Designing a minibinder against Helicobacter apodemus lysozyme

The chemical problem at this site on Helicobacter apodemus lysozyme was its mixed surface. Its helices presented leucines, valines and aromatic rings alongside lysines, arginines and aspartates, so a binder had to cover hydrophobic patches while accommodating the charges between them.

Target sequence, possibly one domain of the protein: MGYGRNIESNPLSVEENKLLKDGKVSKSVAMRWLKEELSRSYDSLDRNFKFFKALPLKKQGALVDMVYNLGFSKFKTFKNTLKEIELRDYEKAAQRLEASLWYKQVKNRGKVIVGFIRGSDEL

Starting binder, 67 residues: MARKYSRSEYEAAKKSYEKLVKKIFKKSKKDSDDDDDSTSVDELLAELRILAVILLIMERRLEEQEQ

The predicted pose of the binder on its target:
Amino acid sequence: MGYGRNIESNPLSVEENKLLKDGKVSKSVAMRWLKEELSRSYDSLDRNFKFFKALPLKKQGALVDMVYNLGFSKFKTFKNTLKEIELRDYEKAAQRLEASLWYKQVKNRGKVIVGFIRGSDEL
Amino acid sequence: MARKYSRSEYEAAKKSYEKLVKKIFKKSKKDSDDDDDSTSVDELLAELRILAVILLIMERRLEEQEQ
């Protein structure tokens, strides 16, 4: 009970604010805090989808960011998209996401997520 | 099947993350026009989060490879 911080409502805004104010301070502090929050999202995906760890890193990252924004309960309702990703049909998955209400709601974040899902896997 | 990663690949990804932090900082100070356009601060922050996830995954894999 000593961790009364409620960052689930807007954890990305906290990171965004630190970057906007002082980029260099944000590197280490934001990475540690973000790592903790993103680990929960990663674990949800890994626990529920055996195909997840086999995906290229950029696609794993895109899915983790979606879970981080939506919560796992809402994320898992994207069953057709998840099936297309499991079958490695990334372009169909990207197009399905672009047609979703989610895509309209998240705007610029959606562009990036979908871009990582359809894009090159090279780092 | 999860692939293995080298320390060199991790350092390259870390450098990409650091460059993006600097880019976001510069853009947030000069948020003057919409015609910068296809790479807004919001988009850059989303990219940063995904790079952070990639670093997290690589760190976990490097630790596993040492076992």

The binder had two helices, the second supplying most of the contacts. In each round, a script made one or more substitutions in the incumbent, the best design up to that point. No experimental data stood behind the structures or the outcomes; both were predictions.

1. The I54V/R61L pair was predicted to spare affinity for the target, and the starting design remained the incumbent. On the second helix, the shorter V54 kept I54's contacts with target L57 and K58 but lost target L123, which binder Y5 and M58 picked up. R61 had only grazed the target, so L61 had little to lose.

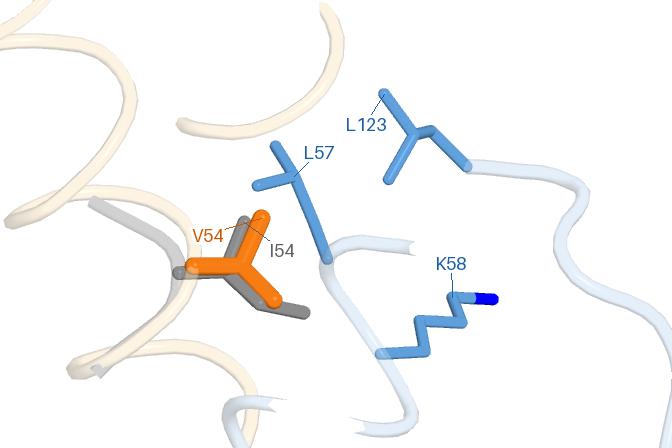
I54V beside target L57, K58 and L123, with the old side chain in gray, the new one in orange and target residues in blue. Throughout, dashed lines are the polar contacts of just the one model drawn; the description keeps to bonds found in a majority of the models.

2. In silico, A52F raised affinity for the target, and it became the incumbent. Midway along the second helix, A52 had reached only target L34, whereas the phenyl ring lay against target M31, L34, K35 and L38. The binder shifted, giving up some first-helix contacts. The ring probably covered hydrophobic surface that a methyl group had left exposed.

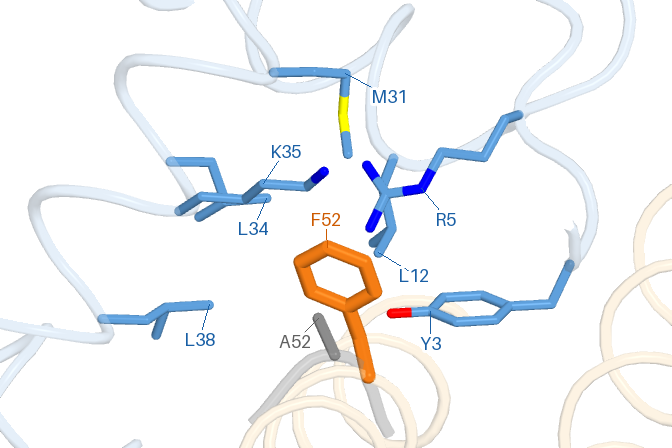
A52F with target M31, L34, K35 and L38.

3. The R49Q/E59K change seemed to do nothing for predicted binding and was set aside. R49 had formed a salt bridge with target D65, but sat near the positive charge of target R109. Q49 hydrogen-bonded to D65 instead and still touched target Y68, so the lost attraction and relieved repulsion may have cancelled. Neither residue at binder position 59 made a lasting contact.

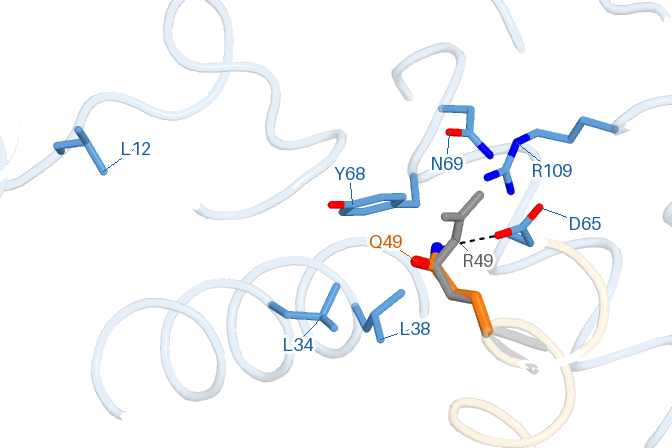
R49Q with target D65, Y68, N69 and R109.

4. Against the incumbent, M1P/E43L was predicted to bind about equally well and was not kept. The binder's first residue stayed clear of the target. Early in the second helix, L43 retained target N108 but lost E43's contact with target V112 and its salt bridge to target K111, and the binder moved. That ion pair appeared dispensable.

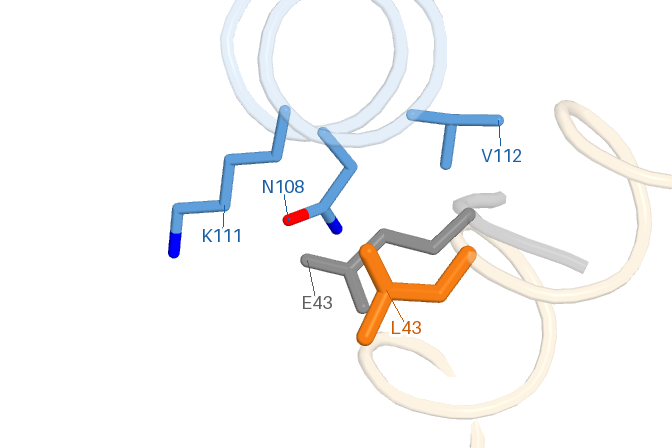
E43L with target N108, K111 and V112.

5. The R60K substitution left computed affinity essentially intact, and the incumbent stood. Late in the second helix, lysine preserved the salt bridge to target D43 while losing arginine's contact with target Y42. Either positive side chain apparently served here.

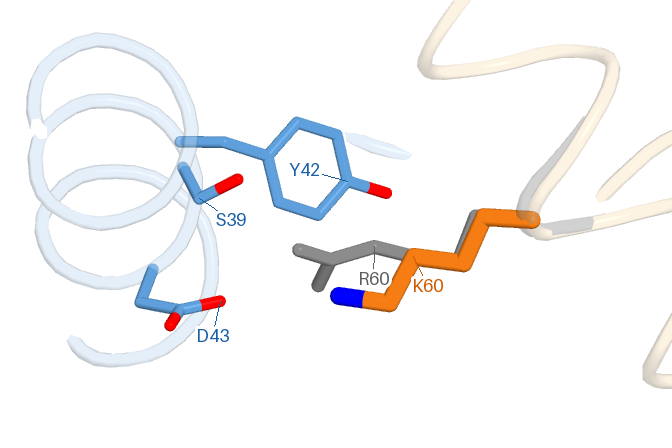
R60K with target S39, Y42 and D43.

6. In silico, Y5P/E59L did not alter affinity appreciably and was dropped. Y5, in the binder's N-terminal loop, had rested on target L57, which proline only brushed, suggesting that this contact mattered little. L59, like E59, had no stable partner.

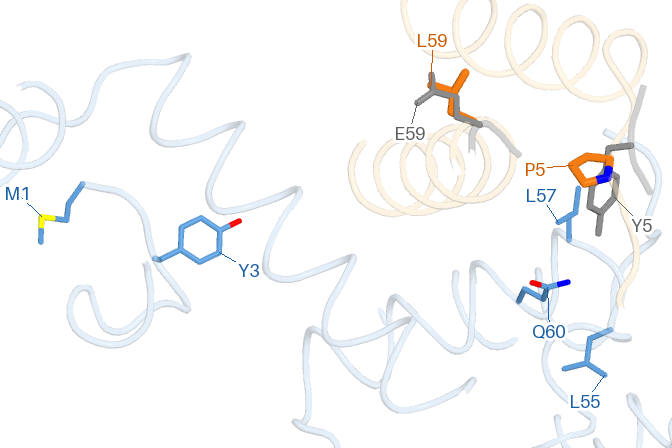
Y5P/E59L with target residues including L55, L57 and Q60.

7. The I57W change seemed to hurt predicted binding badly and was rejected. Binder I57 had fitted against target Y42, L57 and Q60. Tryptophan kept the first two but lost Q60, and the binder shifted, separating its L56 from target L38 and its R60 from target Y42. The indole was probably too bulky for a space that isoleucine already filled.

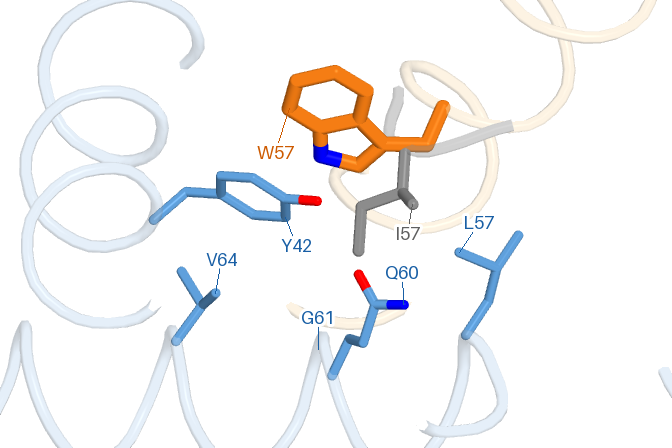
I57W with target Y42, L57, Q60, G61 and V64.

8. Against the incumbent, E43V/I50T was predicted to leave binding about the same and was not retained. V43 gave up the salt bridge to target K111. I50 had nestled among target G61, A62, D65, I113 and F116; in a shifted arrangement, T50 kept G61 and F116 and hydrogen-bonded to D65. Threonine's branched shape and new polar bond may have offset its smaller hydrophobic surface.

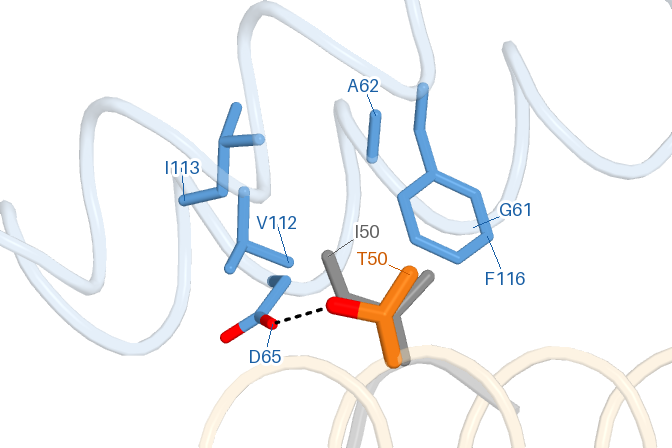
I50T with target G61, A62, D65, I113 and F116.

9. The L55F substitution compromised predicted affinity and was discarded. Neither leucine nor phenylalanine at this second-helix position held a consistent contact with the target, so the contacts did not explain the decline.

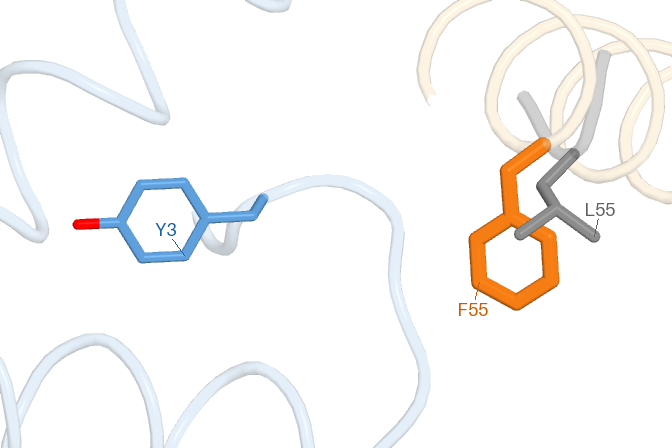
L55F with target Y3.

10. In silico, A46S/L55K/R60L lowered affinity sharply, and the incumbent stayed. S46 kept target V112 but lost target R109, and K55 found no partner. L60 could not form the salt bridge to target D43 that both arginine and lysine had made. That loss was a plausible cause, but position 55 had already proved sensitive, and the three effects could not be separated.

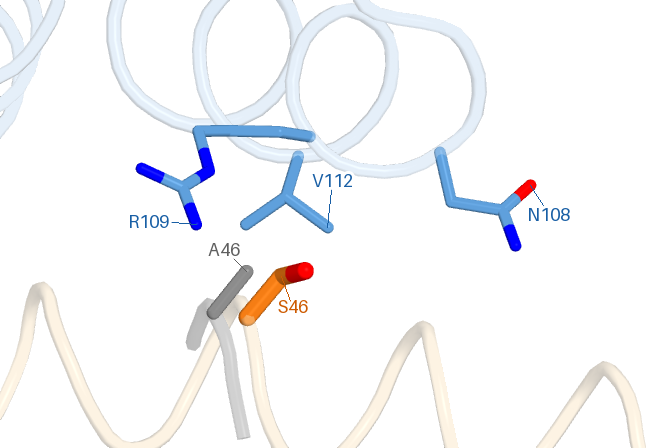
A46S with target N108, R109 and V112.

11. The E59W change seemed to make no difference to modelled binding and was not adopted. Even tryptophan found no steady hold on the target from binder position 59, consistent with the earlier tolerance of lysine and leucine.

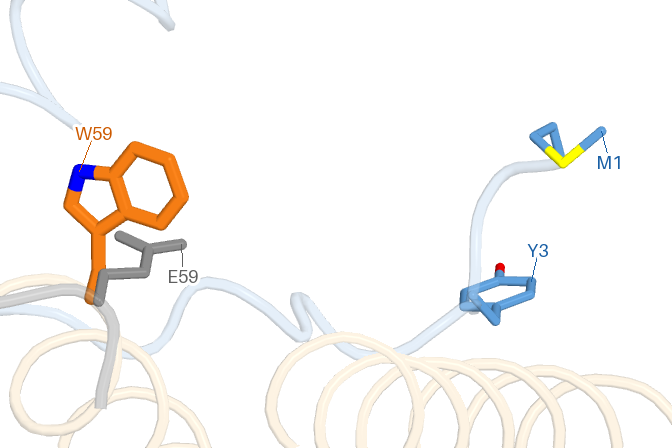
E59W with target M1 and Y3.

12. Against the incumbent, Y5E/I50R was predicted to give a far poorer binder and was rejected. E5 nearly lost target L57, as the tolerated P5 had. R50 abandoned the whole pocket around target G61 and F116, touching only target V112, and the binder was displaced. A long, charged side chain in that tight pocket was the likelier cause, although it was not tested alone.

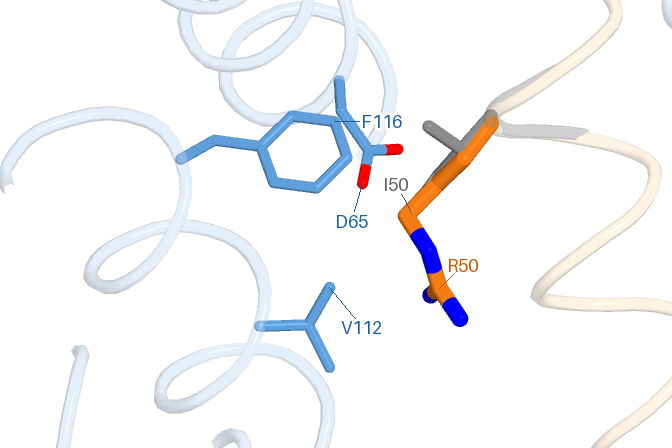
I50R with target D65, V112 and F116, the old binder superimposed on the new pose.

13. The L51Y/I54M pair boosted predicted affinity and became the incumbent. L51 had made no lasting contact, whereas Y51 lay against target F116 and hydrogen-bonded to target K58, a setting suited to a ring with a polar tip. M54 kept target L57 and K58 but lost target L123. Binder R3 also gained a backbone hydrogen bond with target K53. The tyrosine plausibly contributed, though neither substitution was isolated.

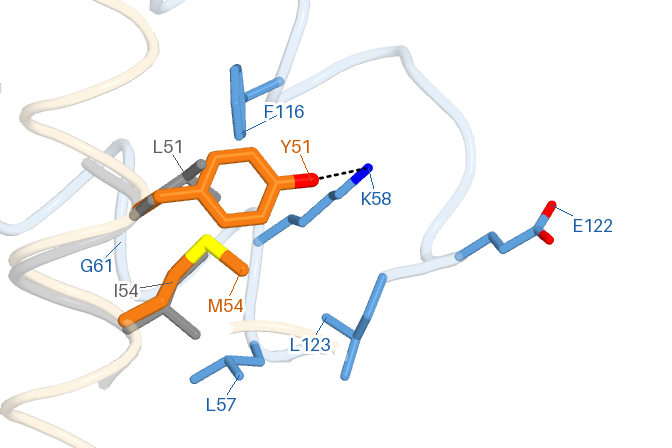
L51Y/I54M with target L57, K58, F116 and L123.

14. In silico, R49F/F52Y/M58L raised affinity, and all three substitutions entered the incumbent. F49 exchanged the salt bridge to target D65 for packing against target L34, L38, D65 and Y68, and removed the positive charge near target R109. Y52 retained target M31, L34 and L38, while L58 still touched target L57. Since glutamine at position 49 had removed the charge without evident benefit, the added hydrophobic contact was a plausible, though unisolated, source of the gain.

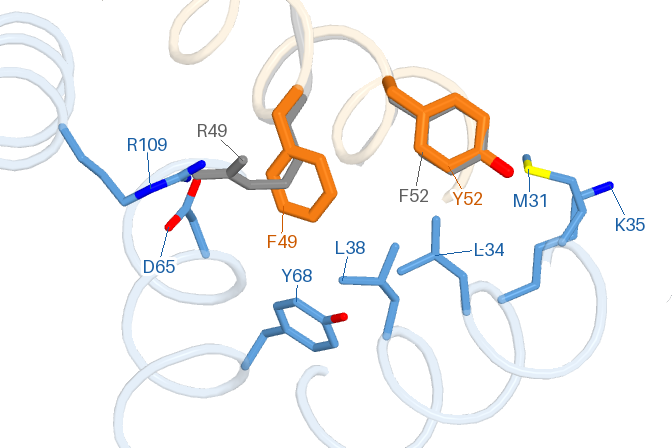
R49F/F52Y with target M31, L34, L38, D65, Y68 and R109.

15. The A46I/Y52F change seemed to leave predicted binding where it was and was not carried forward. I46 added target N108 to alanine's contacts, and F52 regained target K35, but binder I50 lost target A62 and I113. The hydroxyl at position 52 appeared unnecessary, unless the two substitutions offset each other.

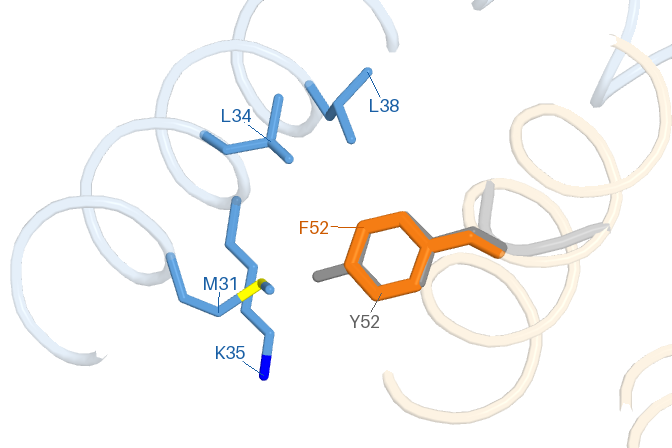
Y52F with target M31, L34, K35 and L38.

16. Against the incumbent, A12K/I24V was predicted to leave the binder no stronger or weaker, and it was set aside. Both positions lay on the first helix. K12 touched target L123 just as alanine had, and neither I24 nor V24 engaged the target.

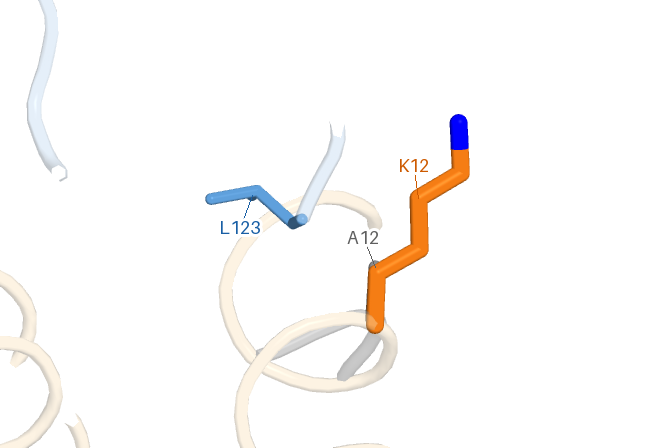
A12K with target L123.

17. The Y5L/Y52W/V53Y combination severely compromised predicted affinity and was rejected. L5 lost target L57 and Q60, while W52 covered much the same patch as Y52. V53 had sat against target L38 and V64; Y53 also reached target Y42, Q60 and G61, hydrogen-bonding to Q60. Despite these extra contacts, the binder shifted and its N-terminal loop released target K53 and A54. Crowding at position 53 was a reasonable inference, but the other substitutions could have contributed.

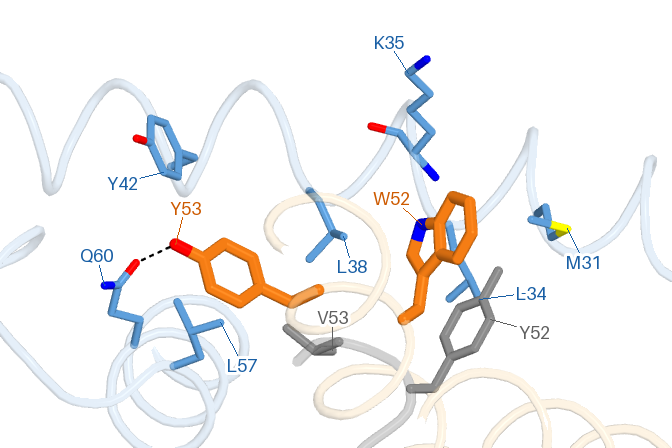
Y52W/V53Y with target M31, L34, L38, Y42, L57 and Q60.

The overall best design came from round 14 and differed from the start by R49F/L51Y/A52Y/I54M/M58L. It was predicted to bind far better, with a confidently modelled interface.

Final binder: MARKYSRSEYEAAKKSYEKLVKKIFKKSKKDSDDDDDSTSVDELLAELFIYYVMLLILERRLEEQEQ

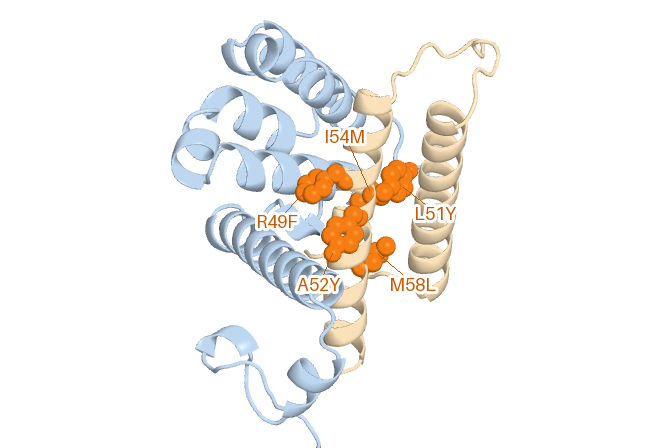
The final complex, with the target in pale blue, the binder in pale orange and side chains that differ from the start as orange spheres.

The predictions favored an interface carried by the binder's second helix, with aromatic rings where there was room. Phenylalanine or tyrosine at position 52 covered target M31, L34 and L38, and A52F was the only gain traced to a single substitution. The best design also placed F49 between target L34, L38 and Y68, and Y51 against target F116 and K58. Compact side chains were favored at the tighter positions: isoleucine or threonine at 50, valine at 53 and isoleucine at 57. Position 54 accepted several nonpolar residues against target L57 and K58, and arginine or lysine at 60 complemented target D43. Positions 43 and 59 tolerated varied chemistry.

The predictions argued against tryptophan at binder position 57 and phenylalanine at 55. Less directly, because these came with other substitutions, they also disfavored arginine at 50, tyrosine at 53 and loss of the positive charge at 60.